# Nanobody design against an Acidobacteriota DUF5678 domain-containing protein

Target, the DUF5678 domain-containing protein (possibly a single domain of it): MASADVDRIIEEARRLPPDDKRRLREALDREEQAKVQPSDRAVDLSRELRWIEEHRSEYAGQWVAVRGDRLLSNGPNGKEVYEAARAAGDESPFVTRIEPTDDLPFGGW

Starting nanobody, numbered sequentially rather than by an antibody scheme: QVQLQESGGGLVQAGGSLRLSCAASGSVSSNNIMGWYRQAPGKQREFVAISVRGQTLYAGSVKGRFTISRDNAKNTVYLQMNSLEPEDTAVYYCNVQVPFEDYWGQGTQVTVSA

Here is the predicted structure of the unmutated complex.
Amino acid sequence: MASADVDRIIEEARRLPPDDKRRLREALDREEQAKVQPSDRAVDLSRELRWIEEHRSEYAGQWVAVRGDRLLSNGPNGKEVYEAARAAGDESPFVTRIEPTDDLPFGGW
Amino acid sequence: QVQLQESGGGLVQAGGSLRLSCAASGSVSSNNIMGWYRQAPGKQREFVAISVRGQTLYAGSVKGRFTISRDNAKNTVYLQMNSLEPEDTAVYYCNVQVPFEDYWGQGTQVTVSA
């Protein structure tokens, strides 16, 4: 599909009534979820979140790209972290920033 | 640039319910991560719930009691907290991540009395 065709579709979508815009967004989101099936399900983040909580102090203040229980990349710049994970073959890595905590788990150990 | 404002915290008896809200100023879409975290005194900030790409995830300790939801027309994320326990006492923080930017609210105190 040429770029001009996509631009035309976008303009037509912008003119839809609010209910039709919502229906279009929902339909596209549903189609994307049905088609995007990397080997790891992209919307099930329980393993990634567990990894992050287990390693919070080690990577505090950094961006991480995680797939399942594997760290793909990390660093101070979220875009570079995302791009490194993409270059390693992960089409849609979960990328988030791990915040420094106000307290360490054992009072500053 | 996203600015976040939490509301809905307060004091509640055990077994009670509260509903937290977090209004975002700026562009946030269903593909952006919006979530709730909490921090009790003397403890590390912990994950509570997120909403991303039409999916939700919950920490095990709140699953079945808390429900995250979004109203994308209002750029607002909610946390419905039911069957509250004293261990849920914490400052609750809203988090929004747009492409490679991380935004946090100032937090809202939730206190659950026995």

All structures and effects on binding here were computed, not measured.

## 1. G54L/Q55P/L57Y

In the binder's CDR2, Gly54 had no lasting contact, Gln55 rested against target Val43, and Leu57 against target Leu45 and Leu49. The modelled interface after these mutations was plausibly less stable, and the starting design remained the parent. The candidate could not be placed reliably. Replacing glycine and adding proline may have restricted the loop, though no mutation was isolated.

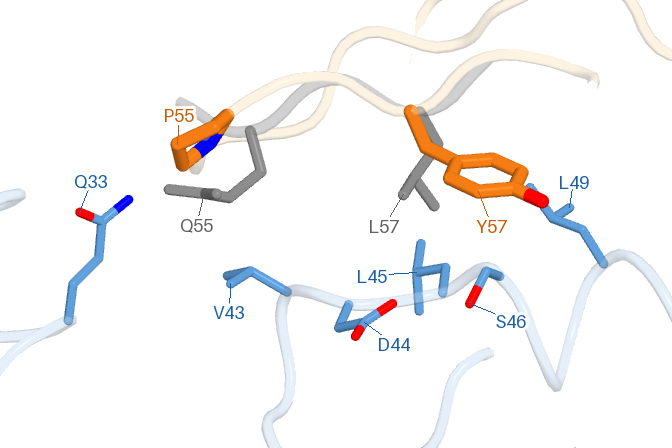
Q55P and L57Y near target Val43, Leu45 and Leu49, with old side chains gray, new ones orange and target residues blue. Throughout, dashed lines are the polar contacts of just the one model drawn; the text goes by what most predictions agree on, which may be fewer bonds.

## 2. R53H/Q55I/L57Y

Binder Arg53 only grazed target Val43, beside the same CDR2 contacts of Gln55 and Leu57. The predicted consequence for complex formation was a loss, so the parent stayed. No dependable pose emerged. Both candidates so far had removed Gln55 and put a bulky tyrosine at 57, and either could have been responsible.

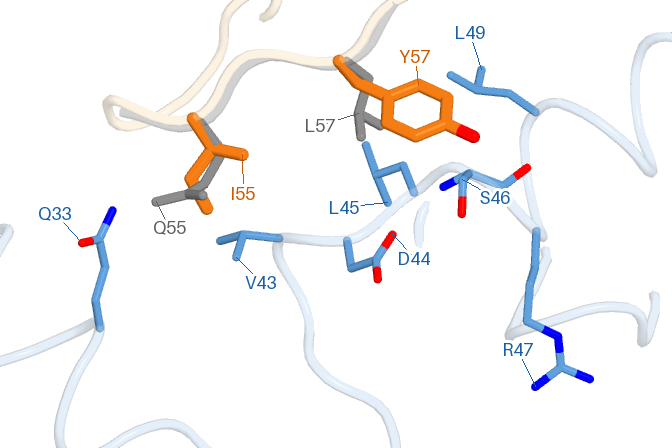
Q55I and L57Y beside target Val43, Leu45 and Leu49.

## 3. F100D/E101F

In CDR3, Phe100 lay against Gly78, Lys79 and Tyr82 of a target helix, while Glu101 brushed target Trp63. The candidate's computed interface was likely worse than the parent's, and it was dropped. Its placement was uncertain. Aspartate probably could not replace the ring's nonpolar packing, and a phenylalanine one position along evidently did not compensate.

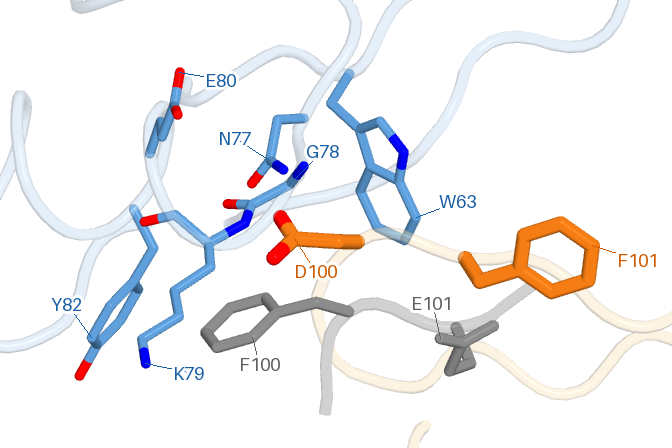
F100D/E101F near target Trp63, Gly78, Lys79 and Tyr82.

## 4. P99R

Pro99, in CDR3, had no persistent contact with the target. The variant was predicted to be better able to bind and became the parent. Arg99 made no lasting contact either, but the pose shifted and framework Gln39 gained a hydrogen bond to target Asp103. The benefit was probably indirect, with the loss of proline letting CDR3 settle differently.

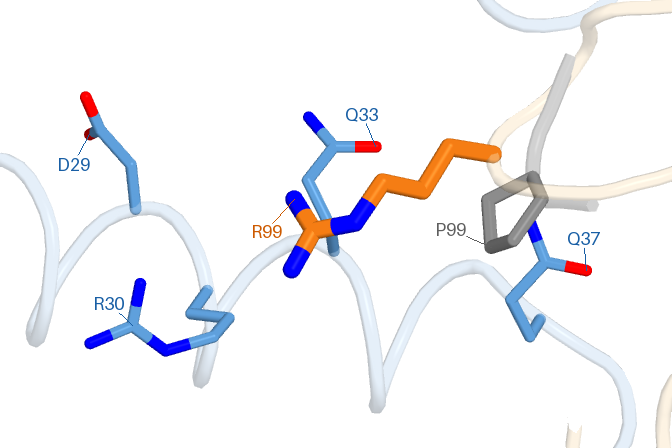
P99R with target Asp29, Arg30, Gln33 and Gln37.

## 5. Q55D/L57I/Y103I

In the new parent, Gln55 hydrogen-bonded to the backbone of target Val43, Leu45 and Ser46 and packed against Asp44 and Leu45. Binder Leu57 touched target Glu53, and CDR3 Tyr103 had no regular partner. The modelled interface was plausibly far less stable, and the mutations were discarded. No reliable pose was found. Aspartate lacks glutamine's side-chain hydrogen-bond donor and may have been repelled by target Asp44, though the other mutations could have contributed.

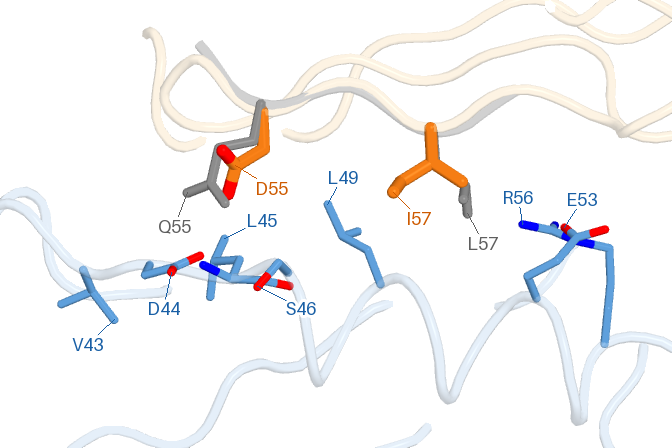
Q55D and L57I near target Asp44, Leu45, Ser46 and Glu53.

## 6. Q55H/A59K/Q97Y

Gln55 held the target's Val43–Ser46 backbone, while Ala59, also in CDR2, made no steady contact. In CDR3, Gln97 hydrogen-bonded to target Thr96 and to the backbone of Arg97, against which it also packed. A large loss in complex formation was predicted, leaving the parent unchanged. The candidate had no trustworthy pose. Rigid rings may have been unable to reproduce the glutamines' hydrogen bonds.

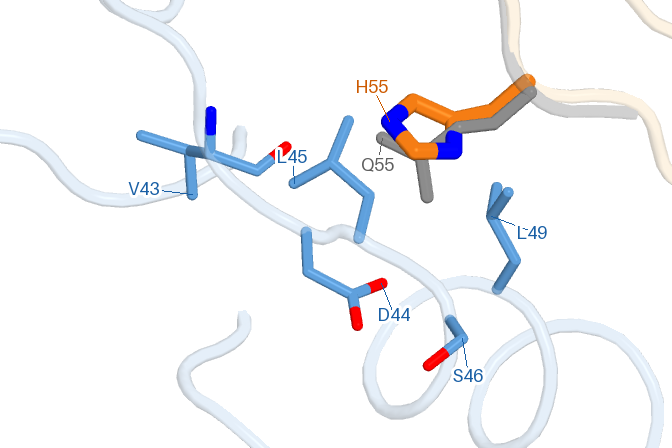
Q55H beside target Val43, Asp44, Leu45 and Ser46.

## 7. R99E

This mutation reversed the charge of binder Arg99, which had no settled partner. The computed interface was likely on a par with the parent's, so arginine was kept. Glu99 also stayed unengaged. In a shifted pose, framework Arg45 met target Glu99 and binder Gln97 met target Trp63. This indifference to charge suggested that the earlier gain came from removing proline.

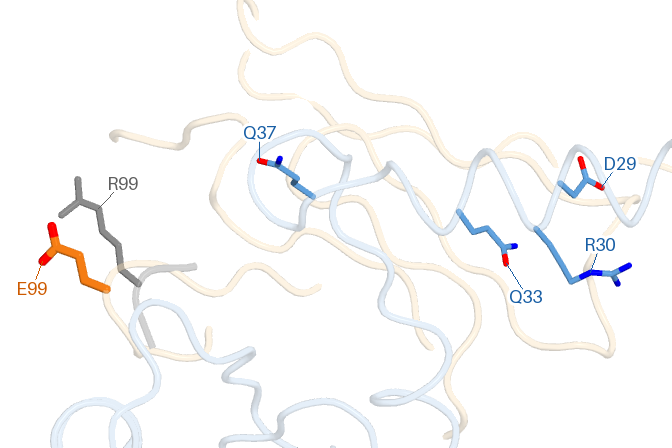
R99E with target Asp29, Arg30, Gln33 and Gln37.

## 8. F100Y/Y103R

The parent's Phe100 nestled among target Trp63, Gly78, Lys79, Tyr82 and Val95, while Tyr103 was unengaged. The variant was expected to bind about as well and was not adopted. Tyr100 kept the helix contacts but lost Trp63 and Val95, and Arg103 found no partner. As the pose moved, binder Gln39 lost its hydrogen bond. Framework Glu46 gained one to the backbone of target Asp102, at the price of bringing like charges together. Keeping an aromatic ring probably preserved the essential packing.

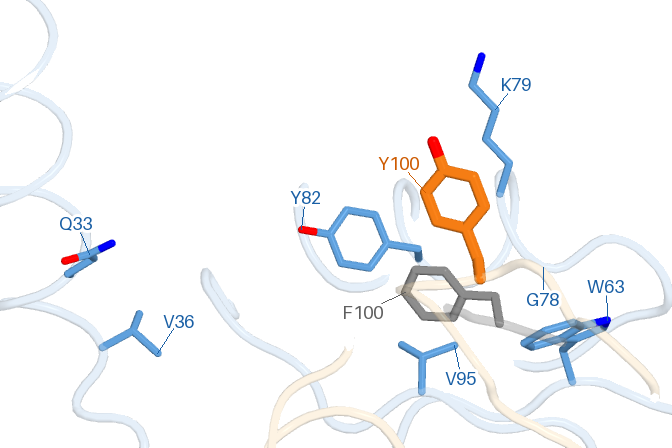
F100Y among target Trp63, Gly78, Lys79, Tyr82 and Val95.

## 9. Q55L/R99M

Binder Gln55 supplied hydrogen bonds to the target backbone, whereas Arg99 had no consistent contact. The predicted interface was plausibly less stable, and the parent stood. The complex could not be modelled with confidence. Since position 99 had tolerated a charge reversal, the likelier cause was Leu55, whose side chain cannot form hydrogen bonds.

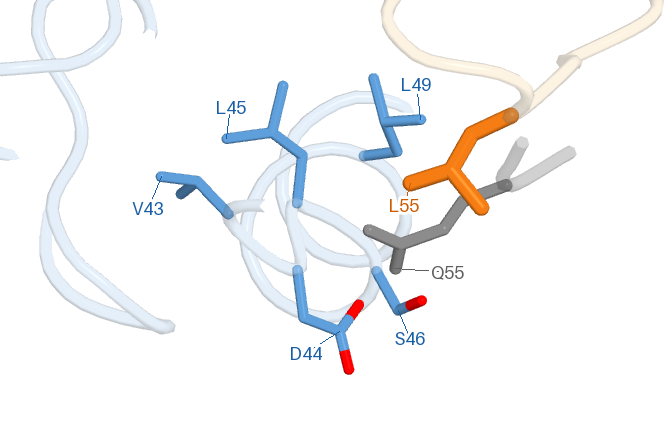
Q55L near target Val43, Asp44, Leu45 and Ser46.

## 10. L57A

Leu57, in CDR2, leaned on Glu53 in a target helix. Shortening it made no clear difference to predicted complex formation, and leucine was retained. The pose adjusted so that Ala57 touched target Leu49. Binder Arg45 gained a salt bridge with target Glu99, while binder Gln39 lost its bond to target Asp103. Leucine's bulk seemed dispensable, perhaps because these changes offset one another.

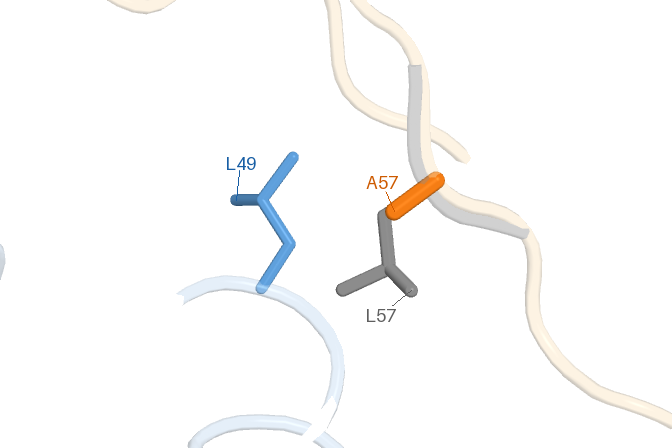
L57A beside target Leu49.

## 11. N31Y

Asn31, in CDR1, had no stable contact. The candidate's modelled interface was likely equal to the parent's, and the mutation was not carried forward. Tyr31 just reached target Gln37, and binder Arg45 came to rest on target Glu99. The ring was probably too peripheral to bury useful surface.

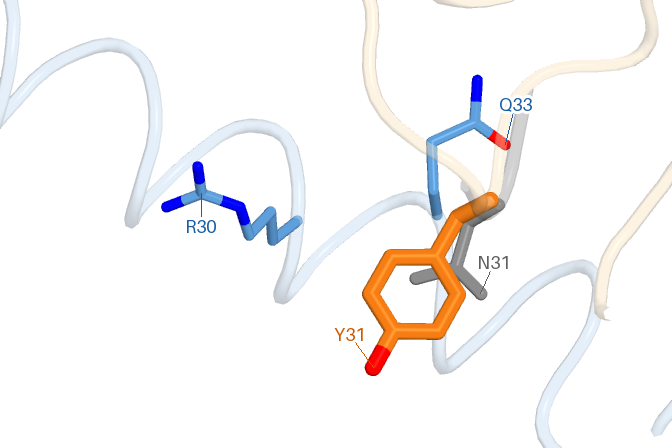
N31Y with target Arg30 and Gln33.

## 12. I33N

Ile33, in CDR1, packed against Phe94 and Thr96 on a target strand. The variant was predicted to be less able to bind and was set aside. It yielded no convincing pose. A polar amide of similar size probably suited the nonpolar face of target Phe94 poorly.

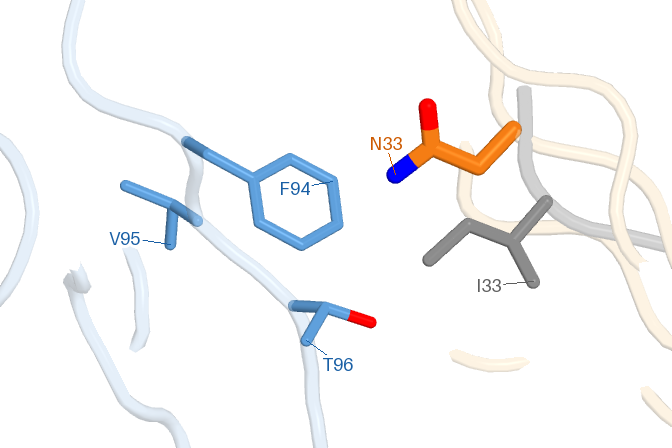
I33N against target Phe94, Val95 and Thr96.

## 13. I33L/D102V

Binder Ile33 contacted target Phe94 and Thr96, and CDR3 Asp102 packed against target Arg97 and formed a salt bridge with it. The modelled interface was plausibly far more stable, making this candidate the parent. Leu33 only skimmed its partners, while Val102 packed against target Trp63 and Arg97. With a shift in pose, binder Gln97 gained contact with Trp63 and a hydrogen bond to the backbone of target Val95. Covering the tryptophan may have been worth more than the salt bridge, though neither mutation was tested alone.

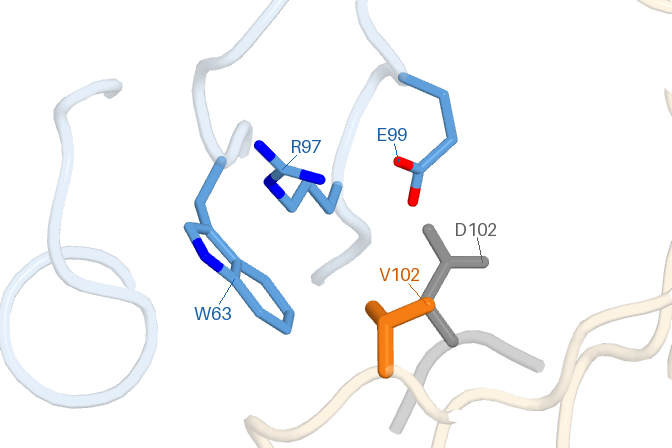
D102V near target Trp63, Arg97 and Glu99.

## 14. Q55M/Y58D/F100L

Gln55 still bonded to the target's Val43–Ser46 backbone, CDR2 Tyr58 had no regular contact, and Phe100 sat between target Trp63 and Tyr82. The predicted effect on complex formation was a large loss, so the parent was kept. No pose was well supported. Losing polar bonds in CDR2 and an aromatic ring in CDR3 may have loosened both anchors at once.

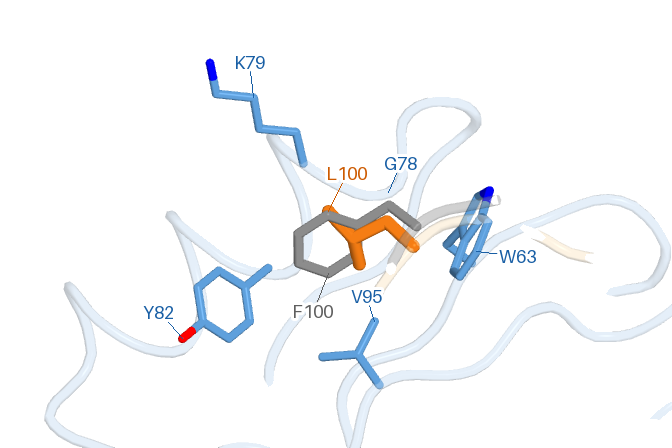
F100L among target Trp63, Gly78, Lys79, Tyr82 and Val95.

## 15. S29R/R53Y/Q55S

CDR1 Ser29 had no lasting partner, binder Arg53 packed on target Val43, and Gln55 bonded to the adjoining target backbone. The computed interface was likely better than the parent's, and all three mutations were carried forward. Arg29 remained unengaged, while Tyr53 covered target Val43 and Leu45. Ser55 hydrogen-bonded to target Asp44 and the backbone of Leu45, still packing on the latter, and binder Ile50 gained contact with target Leu49. A small hydroxyl may have preserved polar anchoring while the ring added packing, but their shares could not be separated.

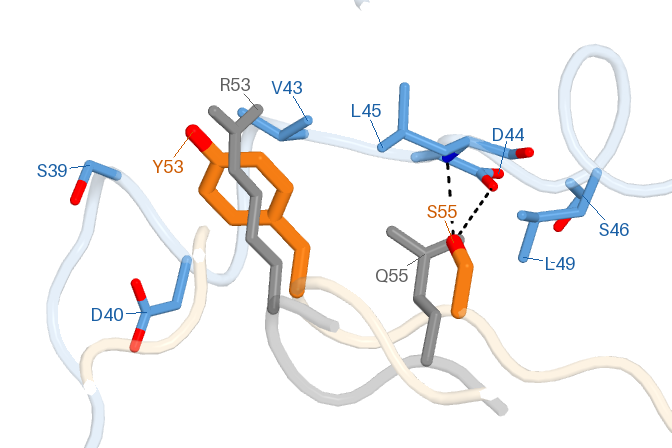
R53Y and Q55S beside target Val43, Asp44, Leu45 and Leu49.

## 16. F100Q

Binder Phe100 occupied the site lined by target Trp63, Gly78, Lys79, Tyr82 and Val95. The variant was predicted to be much less able to bind, and phenylalanine stayed. The candidate could not be positioned with any certainty. This lone substitution gave the clearest sign that the site depended on a broad ring, which a flexible polar chain probably could not replace.

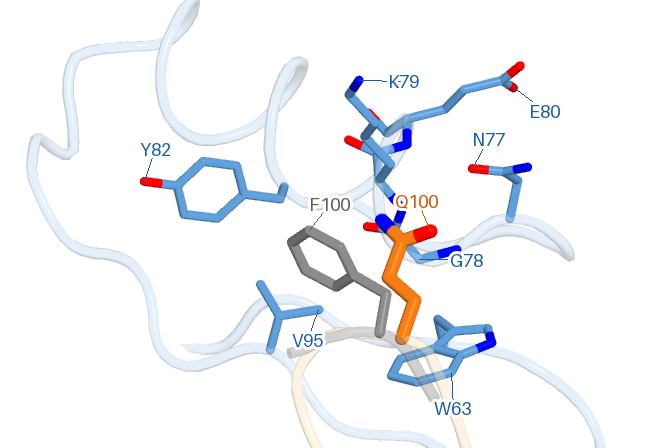
F100Q among target Trp63, Gly78, Lys79, Tyr82 and Val95.

## The final design and what the target favored

Candidate 15 was the best overall, carrying S29R/I33L/R53Y/Q55S/P99R/D102V. Its interface was confidently modelled and predicted to be far better than the starting one.

Final sequence: QVQLQESGGGLVQAGGSLRLSCAASGSVRSNNLMGWYRQAPGKQREFVAISVYGSTLYAGSVKGRFTISRDNAKNTVYLQMNSLEPEDTAVYYCNVQVRFEVYWGQGTQVTVSA

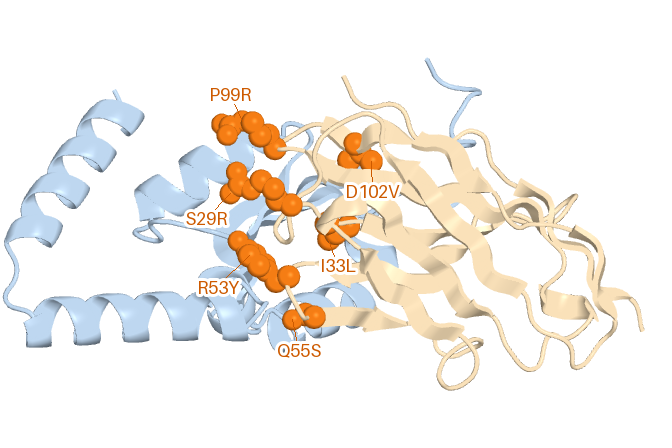
The final complex, with the target pale blue, the binder pale orange and side chains that differ from the start as orange spheres.

The predictions favored an aromatic residue at binder position 100, against target Trp63 and Tyr82, with tyrosine tolerated in place of phenylalanine. Nearby, they favored keeping Gln97 bonded to the target's Val95–Thr96 strand and a nonpolar residue at 33 facing target Phe94. Valine at 102, paired with Leu33, did better than the salt-bridging aspartate paired with Ile33.

In CDR2, the favored arrangement was serine or glutamine at 55, hydrogen-bonding to the target's Val43–Ser46 segment. Around it, binder Ile50, Val52, Tyr53 and Leu57 covered the nonpolar patch of target Val43, Leu45 and Leu49. Framework residues added contacts along the target's Glu99–Pro105 loop, and binder positions 31, 57 and 103 allowed some variation.

The predictions argued against proline at binder position 99, asparagine at 33 and non-aromatic residues at 100. They also disfavored nonpolar, acidic or histidine replacements at 55, although those were only ever tried alongside other mutations.